A minibinder against a bacterial methyltransferase domain-containing protein

The starting design is a 69-residue minibinder that lays its first strand along a strand of the target, a bacterial methyltransferase domain-containing protein. All structures and binding outcomes here are computed, and none has been tested by experiment.

Target: MFLLEPKQSSNPMQPQETAARYDTIAQWWQTQHQDSQYGLRQLERAIQFVDPTHQPKLALEVGCGSSGRFIECLSNRGFQVEGLDISTAMIDLAQQLHPEVTFYRADICEWIPSKSYSLIVAWDSTFHLPLDQQAPVHRKLCAALEDQGILMFTCGGGDQAGEIAGVFQGQDFEYSTLGIDAFLKLLSDCHCTCLHLEYDQYPERHVYVIAKKVGAAIH

Starting design: RRTGIAATFVPDGPYSDPTVTVEIRDGDRRLVYRLTVRYRPSADLGDPNNITPSQAIELARRNAERRFR

Backbone model:
């Protein structure tokens, strides 16, 4: 059961603490999501915005977890796929399913991309970041896009910045968001434009966003 | 019961305010309400003539709720 409540005043959960929670449930996560269709409709929509004439198409899944379903979908669509996750247990399981894929065991807050990507996907991953890391990380993802590259990420759909906490599979988790308007401004400041934003689980405030890098600002 | 709320942004280039279209659906199949507005990304707080993306979404949601009643 997934329960959400306003976060009590305390130190924010750091990415390593979130990873420890996910390490605890990694086998369960893989079993529940390996054949799941969750998020694939949204991923297919994002893929439709990617220029099919550019080759090779390089994709990054941020917070790739253990299931490999996005990686499999992207590979089947002709992408060269890379995965990033901070959870060692998630990465180990994902490598077993996809030994041909490059995986980075890293904290996205500290990881420095060395490539530009045609598509970056952060599905149900970056919303666990502390609030003060939301903007720097999303700027980093935008910067890692090639020109006309596509970013898809999920976030909490409030209109203001906020933090919440909840319990999932017997583990405590925390979540944060900049809010819709601040995310859209951040994208614009990074020379990206929002193509699609949807509350895809309404009345839950789960939102996915698709944005495209449209080049440098005009001065 | 379950509704989808989607916003589509149409950029008109660097010199034009974008248009946002908000659609509210009954599940994945049926359009219930659509609102299209032009918005100003660099909004001044308190400008009554300016609507932000979140305000456009909330306006569409409230109008759809009134229609359901």
């Amino acid at each position: 059961m997934f329960l959400l409540e306003p976060k009590q005043s305390s130190n924010p959960m750091q990415p390593q603490e979130t990873a420890a929670r996910y390490d605890t449930i990694a086998q369960w996560w893989q079993t529940q999501h390996q054949d799941s269709q969750y998020g694939l409709r949204q991923l297919e929509r994002a893929i439709q915005f990617v220029d099919p004439t550019h080759q090779p198409k390089l994709a990054l899944e941020v917070g790739c977890g253990s299931s490999g379903r996005f990686i499999e979908c992207l590979s089947n669509r002709g992408f060269q796929v890379e995965g990033l996750d901070i959870s060692t247990a998630m990465i180990d399981l994902a490598q077993q399913l996809h030994p041909e894929v490059t995986f980075y065991r890293a904290d996205i807050c500290e990881w420095i991309p060395s490539k530009s990507y045609s598509l970056i996907v952060a599905w149900d991953s970056t919303f666990h970041l502390p609030l003060d890391q939301q903007a720097p990380v999303h700027r980093k993802l935008c910067a890692a896009l090639e020109d006309q590259g596509i970013l898809m990420f999920t976030c909490g759909g409030g209109d203001q910045a906020g933090e919440i906490a909840g319990v999932f599979q017997g583990q405590d988790f925390e979540y944060s968001t900049l809010g819709i308007d601040a995310f859209l401004k951040l994208l614009s400041d990074c020379h990206c434009t929002c193509l699609h934003l949807e509350y895809d689980q309404y009345p839950e405030r789960h939102v996915y966003v698709i944005a495209k890098k449209v080049g440098a600002a005009i001065h | 019961r379950r509704t989808g709320i989607a916003a589509t942004f149409v950029p008109d280039g660097p010199y034009s305010d974008p248009t946002v279209t908000v659609e509210i659906r009954d599940g994945d199949r049926r359009l219930v309400y659509r609102l299209t507005v032009r918005y100003r990304p660099s909004a001044d707080l308190g400008d009554p003539n300016n609507i932000t993306p979140s305000q456009a979404i909330e306006l569409a949601r409230r109008n759809a709720e009134r229609r359901f009643r």

The binder's Ile5 and Ala7 form backbone hydrogen bonds with the target's Tyr199 and Leu197, and its Phe9 rests against the target's Leu184, Cys194 and Leu197. Where the binder's helix begins, Thr52 and Ser54 hydrogen-bond to the target's Asp181. Further along, binder Ile57 and Arg61 meet target Tyr199 and Tyr202. Each mutant below is made from the best design so far and compared with it.

Q: Thr8, in the binder's first strand, only grazes the target's Leu195 and His196. What does T8H do?

A: Predicted affinity is about the same, and Thr8 stays. The histidine lies against the target's His196 and hydrogen-bonds to it. That bond may gain little because it replaces similar bonds to water.

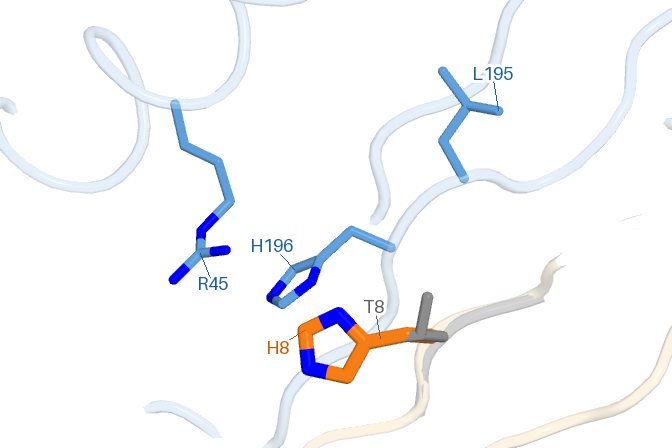
T8H, with the old side chain in gray, the new one in orange and the target's Arg45, Leu195 and His196 in blue. Throughout, dashed lines are the polar contacts of just the one model drawn; the discussion ignores those that don't recur across predictions.

Q: Binder Ile5 pairs its backbone with the target's Tyr199 and nestles against Tyr199 and Tyr202. How does I5A fare?

A: The mutant is a poorer predicted binder and is dropped. The prediction cannot place it reliably on the target. Alanine can make the same backbone bonds, so the likely loss is isoleucine's hydrophobic bulk against the tyrosine rings, along with its preference for strands.

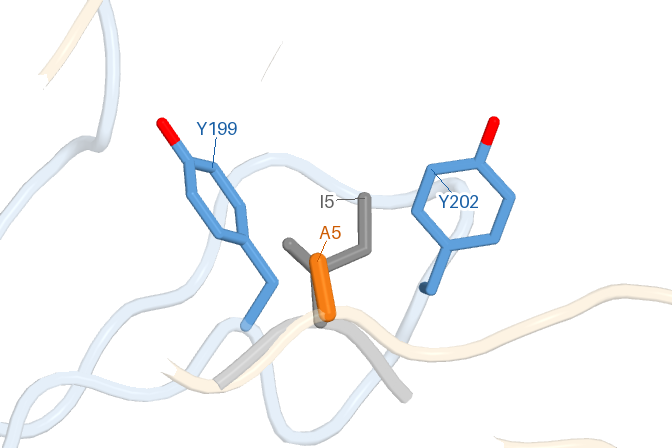
I5A beside the target's Tyr199 and Tyr202.

Q: Arg61, on the binder's helix, leans on the target's Tyr202. What happens with R61Q?

A: Predicted affinity hardly moves, so Arg61 remains. The glutamine hydrogen-bonds to Tyr202 instead of leaning on it. The trade seems even, suggesting that a positive charge is not needed here.

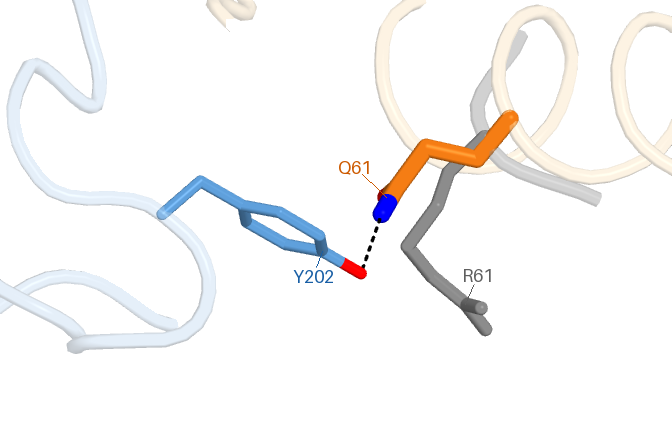
R61Q with the target's Tyr202.

Q: In the binder's first strand, Ala6 touches the target's Glu198 and Pro11 brushes its Thr193. What comes of A6K with P11S?

A: Predicted affinity decreases, and neither is kept. No dependable binding position emerges. Lysine might seem to suit a neighboring glutamate, but it is long and flexible, and losing proline could loosen the strand's end. Either substitution could be responsible.

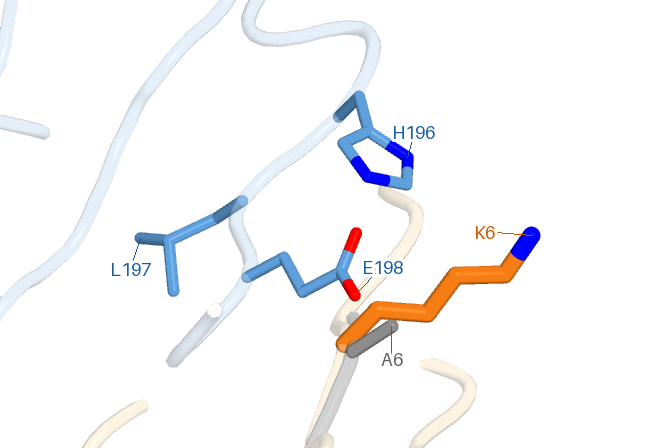
A6K near the target's His196, Leu197 and Glu198.

Q: Binder Phe9 sits against the target's Leu184, Cys194 and Leu197. What is the effect of F9N?

A: This is a poorer predicted binder, so Phe9 stays. How the mutant would dock is uncertain. A small polar amide probably cannot replace an aromatic ring on this hydrophobic patch.

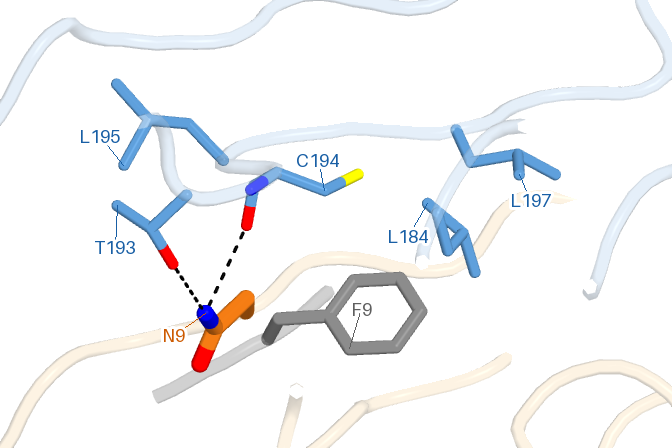
F9N among the target's Leu184, Thr193, Cys194, Leu195 and Leu197.

Q: Asp44, in a binder loop, has no lasting contact with the target. What does D44E change?

A: Predicted affinity increases, and this mutant becomes the best design so far. Glu44 keeps the charge and adds length, yet it has no lasting contact either. The contacts do not explain the gain.

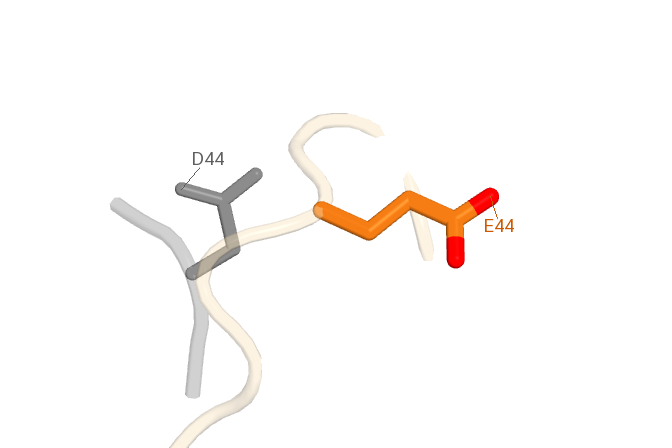
D44E, with the old binder overlaid on the new pose and no target residue close enough to draw.

Q: In the first strand, binder Thr3 lies against the target's Tyr202 and Ala6 against its Glu198. How do T3E and A6R do together?

A: The pair makes a poorer predicted binder and is discarded. Glu3 only skims the target's Tyr199 and Tyr202. Arg6 meets the target's His196 and forms a salt bridge with Glu198, and binder Phe9 picks up contact with target Leu197. However, Arg6 also comes near the target's Arg41 and Arg45. Repulsion may offset the salt bridge, or the looser fit at position 3 may be the cost; this mutant cannot separate the two.

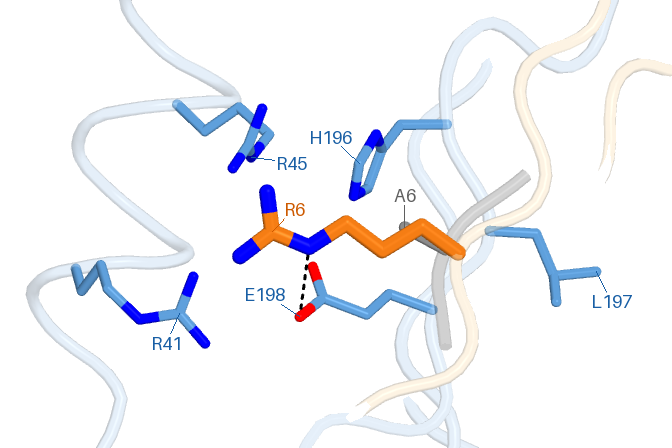
A6R with the target's Arg41, Arg45, His196, Leu197 and Glu198.

Q: Tyr39, in the binder's third strand, just reaches the target's Leu184. What follows from Y39L?

A: Predicted affinity decreases, and the tyrosine is retained. Leu39 makes no consistent target contact, although binder Arg61 gains a hydrogen bond to target Tyr202. The small lost contact explains little; the ring may help support the binder's own shape.

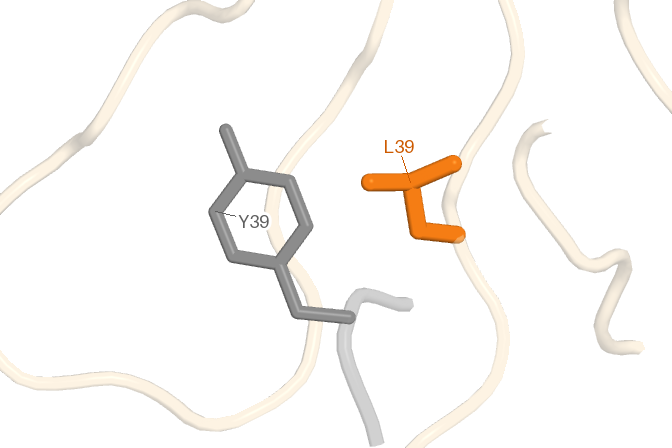
Y39L, with the old binder superimposed on the new pose and no target residue within drawing range.

Q: Binder Ile5 pairs with the target's Tyr199 and touches Tyr202, while Phe9 now rests on its Leu184 and Cys194. What about I5W with F9W?

A: The double mutant is a poorer predicted binder and is set aside. Trp5 still touches Tyr202 but loses both the backbone bond and the snug fit with Tyr199. Trp9 makes only glancing contact with Leu184 and the target strand from Cys194 to Leu197. One or both rings may be too large to let the strands lie together.

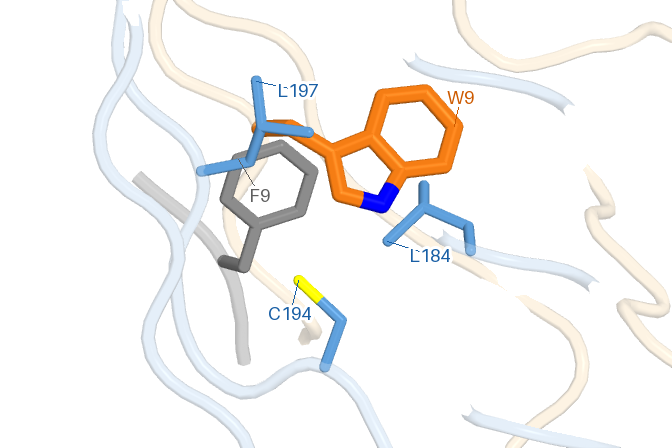
F9W by the target's Leu184, Cys194 and Leu197.

Q: Binder Tyr39 lightly touches the target's Leu184. How does Y39K turn out?

A: Predicted affinity decreases sharply, so Tyr39 stays. The mutant finds no convincing position on the target. Both leucine and lysine remove a ring that may brace the binder, and lysine may add the cost of a charge near a hydrophobic patch.

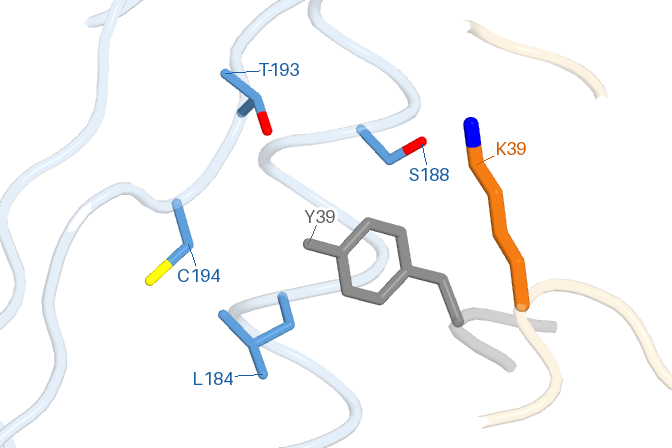
Y39K, overlaid on the earlier design's pose, with the target's Leu184, Ser188, Thr193 and Cys194.

Q: Neither Asp26, in the binder's second strand, nor Asn49, in a loop, keeps in contact with the target. What do D26E and N49D do together?

A: The result is a far better predicted binder, and both join D44E in the best design so far. Neither new residue holds a target contact, but binder Leu45 now settles against target Lys185. A shift in the loop could contribute, though the contacts leave so large a gain mostly unexplained, and neither substitution can be credited alone.

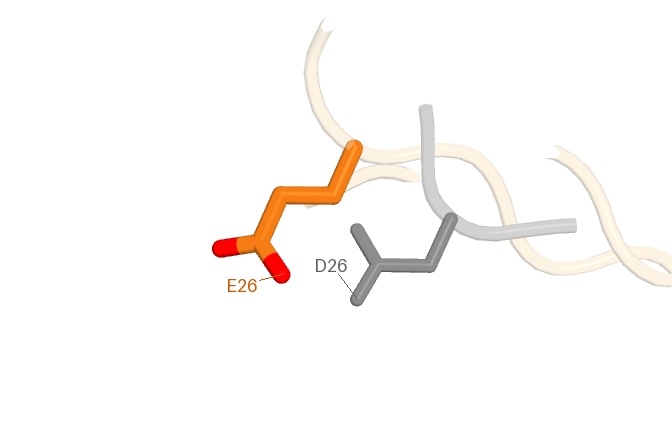
D26E, with the old binder overlaid on the new pose and no target residue near enough to show.

Q: Pro18, in the binder's second strand, makes no regular target contact. What is the result of P18M?

A: Predicted affinity increases, and Met18 is carried forward. It does not engage the target itself, but binder Phe9 gains contact with the target's His196 and Leu197. Proline lacks a backbone NH and often distorts strands, so replacing it may steady the sheet that presents Phe9.

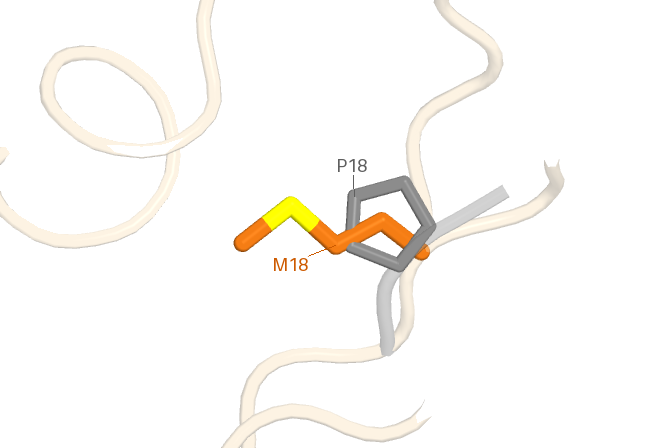
P18M, with no target residue close enough to draw.

Q: Pro53, at the start of the binder's helix, sits against the target's Leu184. What happens with P53Y?

A: This mutant is a much poorer predicted binder, and Pro53 is kept. Tyr53 spreads over the target's Ile180, Leu184, Leu197 and Tyr199, with a backbone hydrogen bond to Asp181, and binder Tyr39 closes on Leu184. But binder Phe9 loses its hold on the target's Leu184, His196 and Leu197. The new ring probably crowds Phe9 out, so added contacts at one position cost more at another.

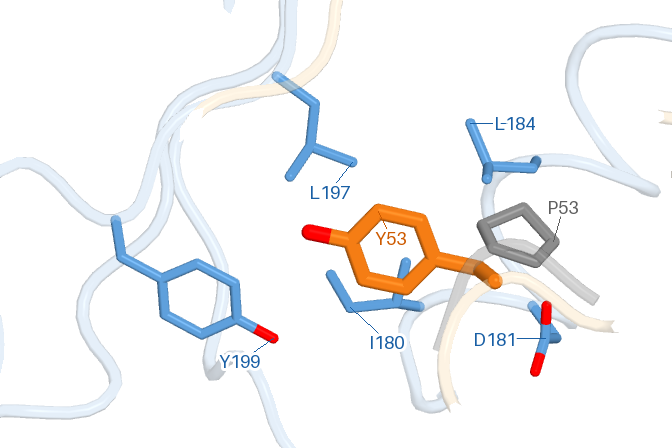
P53Y among the target's Ile180, Asp181, Leu184, Leu197 and Tyr199.

Q: Glu44, in the binder's loop, now grazes the target's Lys185. What does the charge reversal E44R do?

A: Predicted affinity is essentially unchanged, and Glu44 stays. Arg44 brushes Lys185 just as lightly. Since either charge is tolerated, the earlier gain from D44E is unlikely to reflect attraction to this lysine.

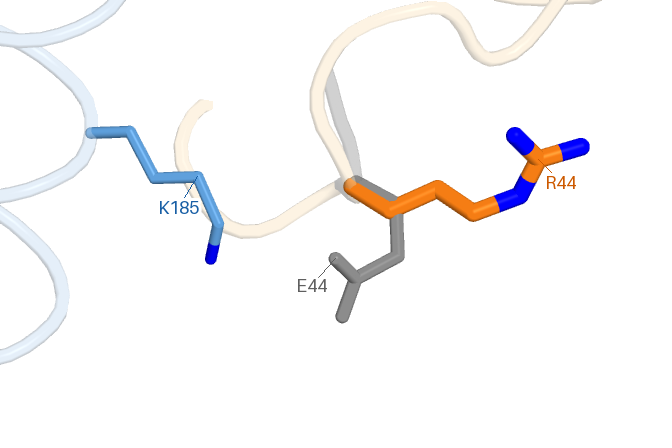
E44R near the target's Lys185.

Q: Leu45, in the same binder loop, lies across the target's Asp181, Ala182 and Lys185. How does L45I compare?

A: It is a similar predicted binder, so Leu45 remains. Ile45 keeps only the contact with Asp181. The contacts with Ala182 and Lys185 therefore seem to add little by themselves.

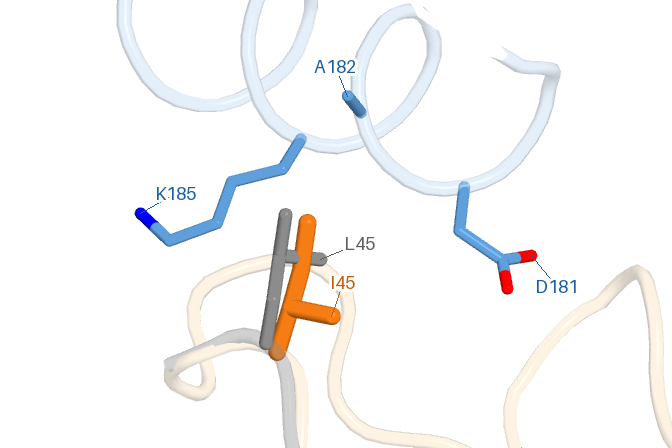
L45I with the target's Asp181, Ala182 and Lys185.

The best design overall carries P18M, D26E, D44E and N49D. It is a far better predicted binder than the start, and its interface is modelled with confidence.

Final design: RRTGIAATFVPDGPYSDMTVTVEIREGDRRLVYRLTVRYRPSAELGDPDNITPSQAIELARRNAERRFR

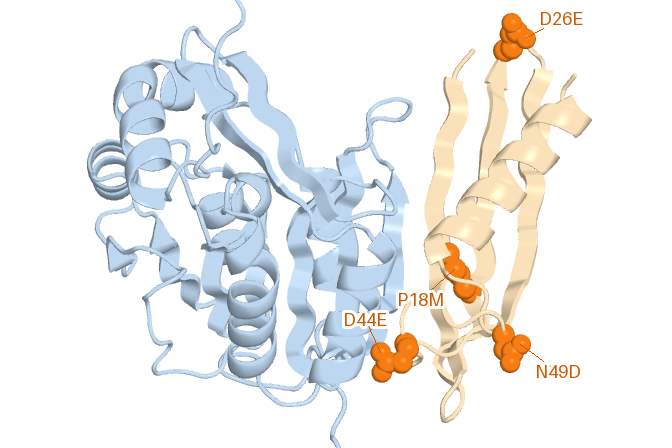
The whole final complex, with the target in pale blue, the binder in pale orange and the side chains that differ from the start as orange spheres.

For this target, the predictions favor a binder strand whose backbone pairs with the target's Leu195, Leu197 and Tyr199. That strand does best with a branched hydrophobic residue, Ile5, against target Tyr199 and Tyr202, and an aromatic ring, Phe9, on the patch around target Leu184, Cys194 and Leu197. A compact Pro53 appears to leave room for that ring, and binder Tyr39 is preferred despite its slight contact. The small polar Thr52 and Ser54 hydrogen-bond to target Asp181, and Ile57 covers target Tyr199, though these binder residues are never varied. Binder positions 8, 44, 45 and 61 tolerate alternatives.

The predictions disfavor shrinking Ile5, making position 9 small and polar, placing tryptophans at both, adding bulk at position 53, or replacing Tyr39 with leucine or lysine. A positive charge at position 6, near the target's Arg41 and Arg45, is also suspect, although it only appears in double mutants. The predicted gains all come from positions with little or no target contact, which favors keeping the central contacts and refining the strands and loops that support them.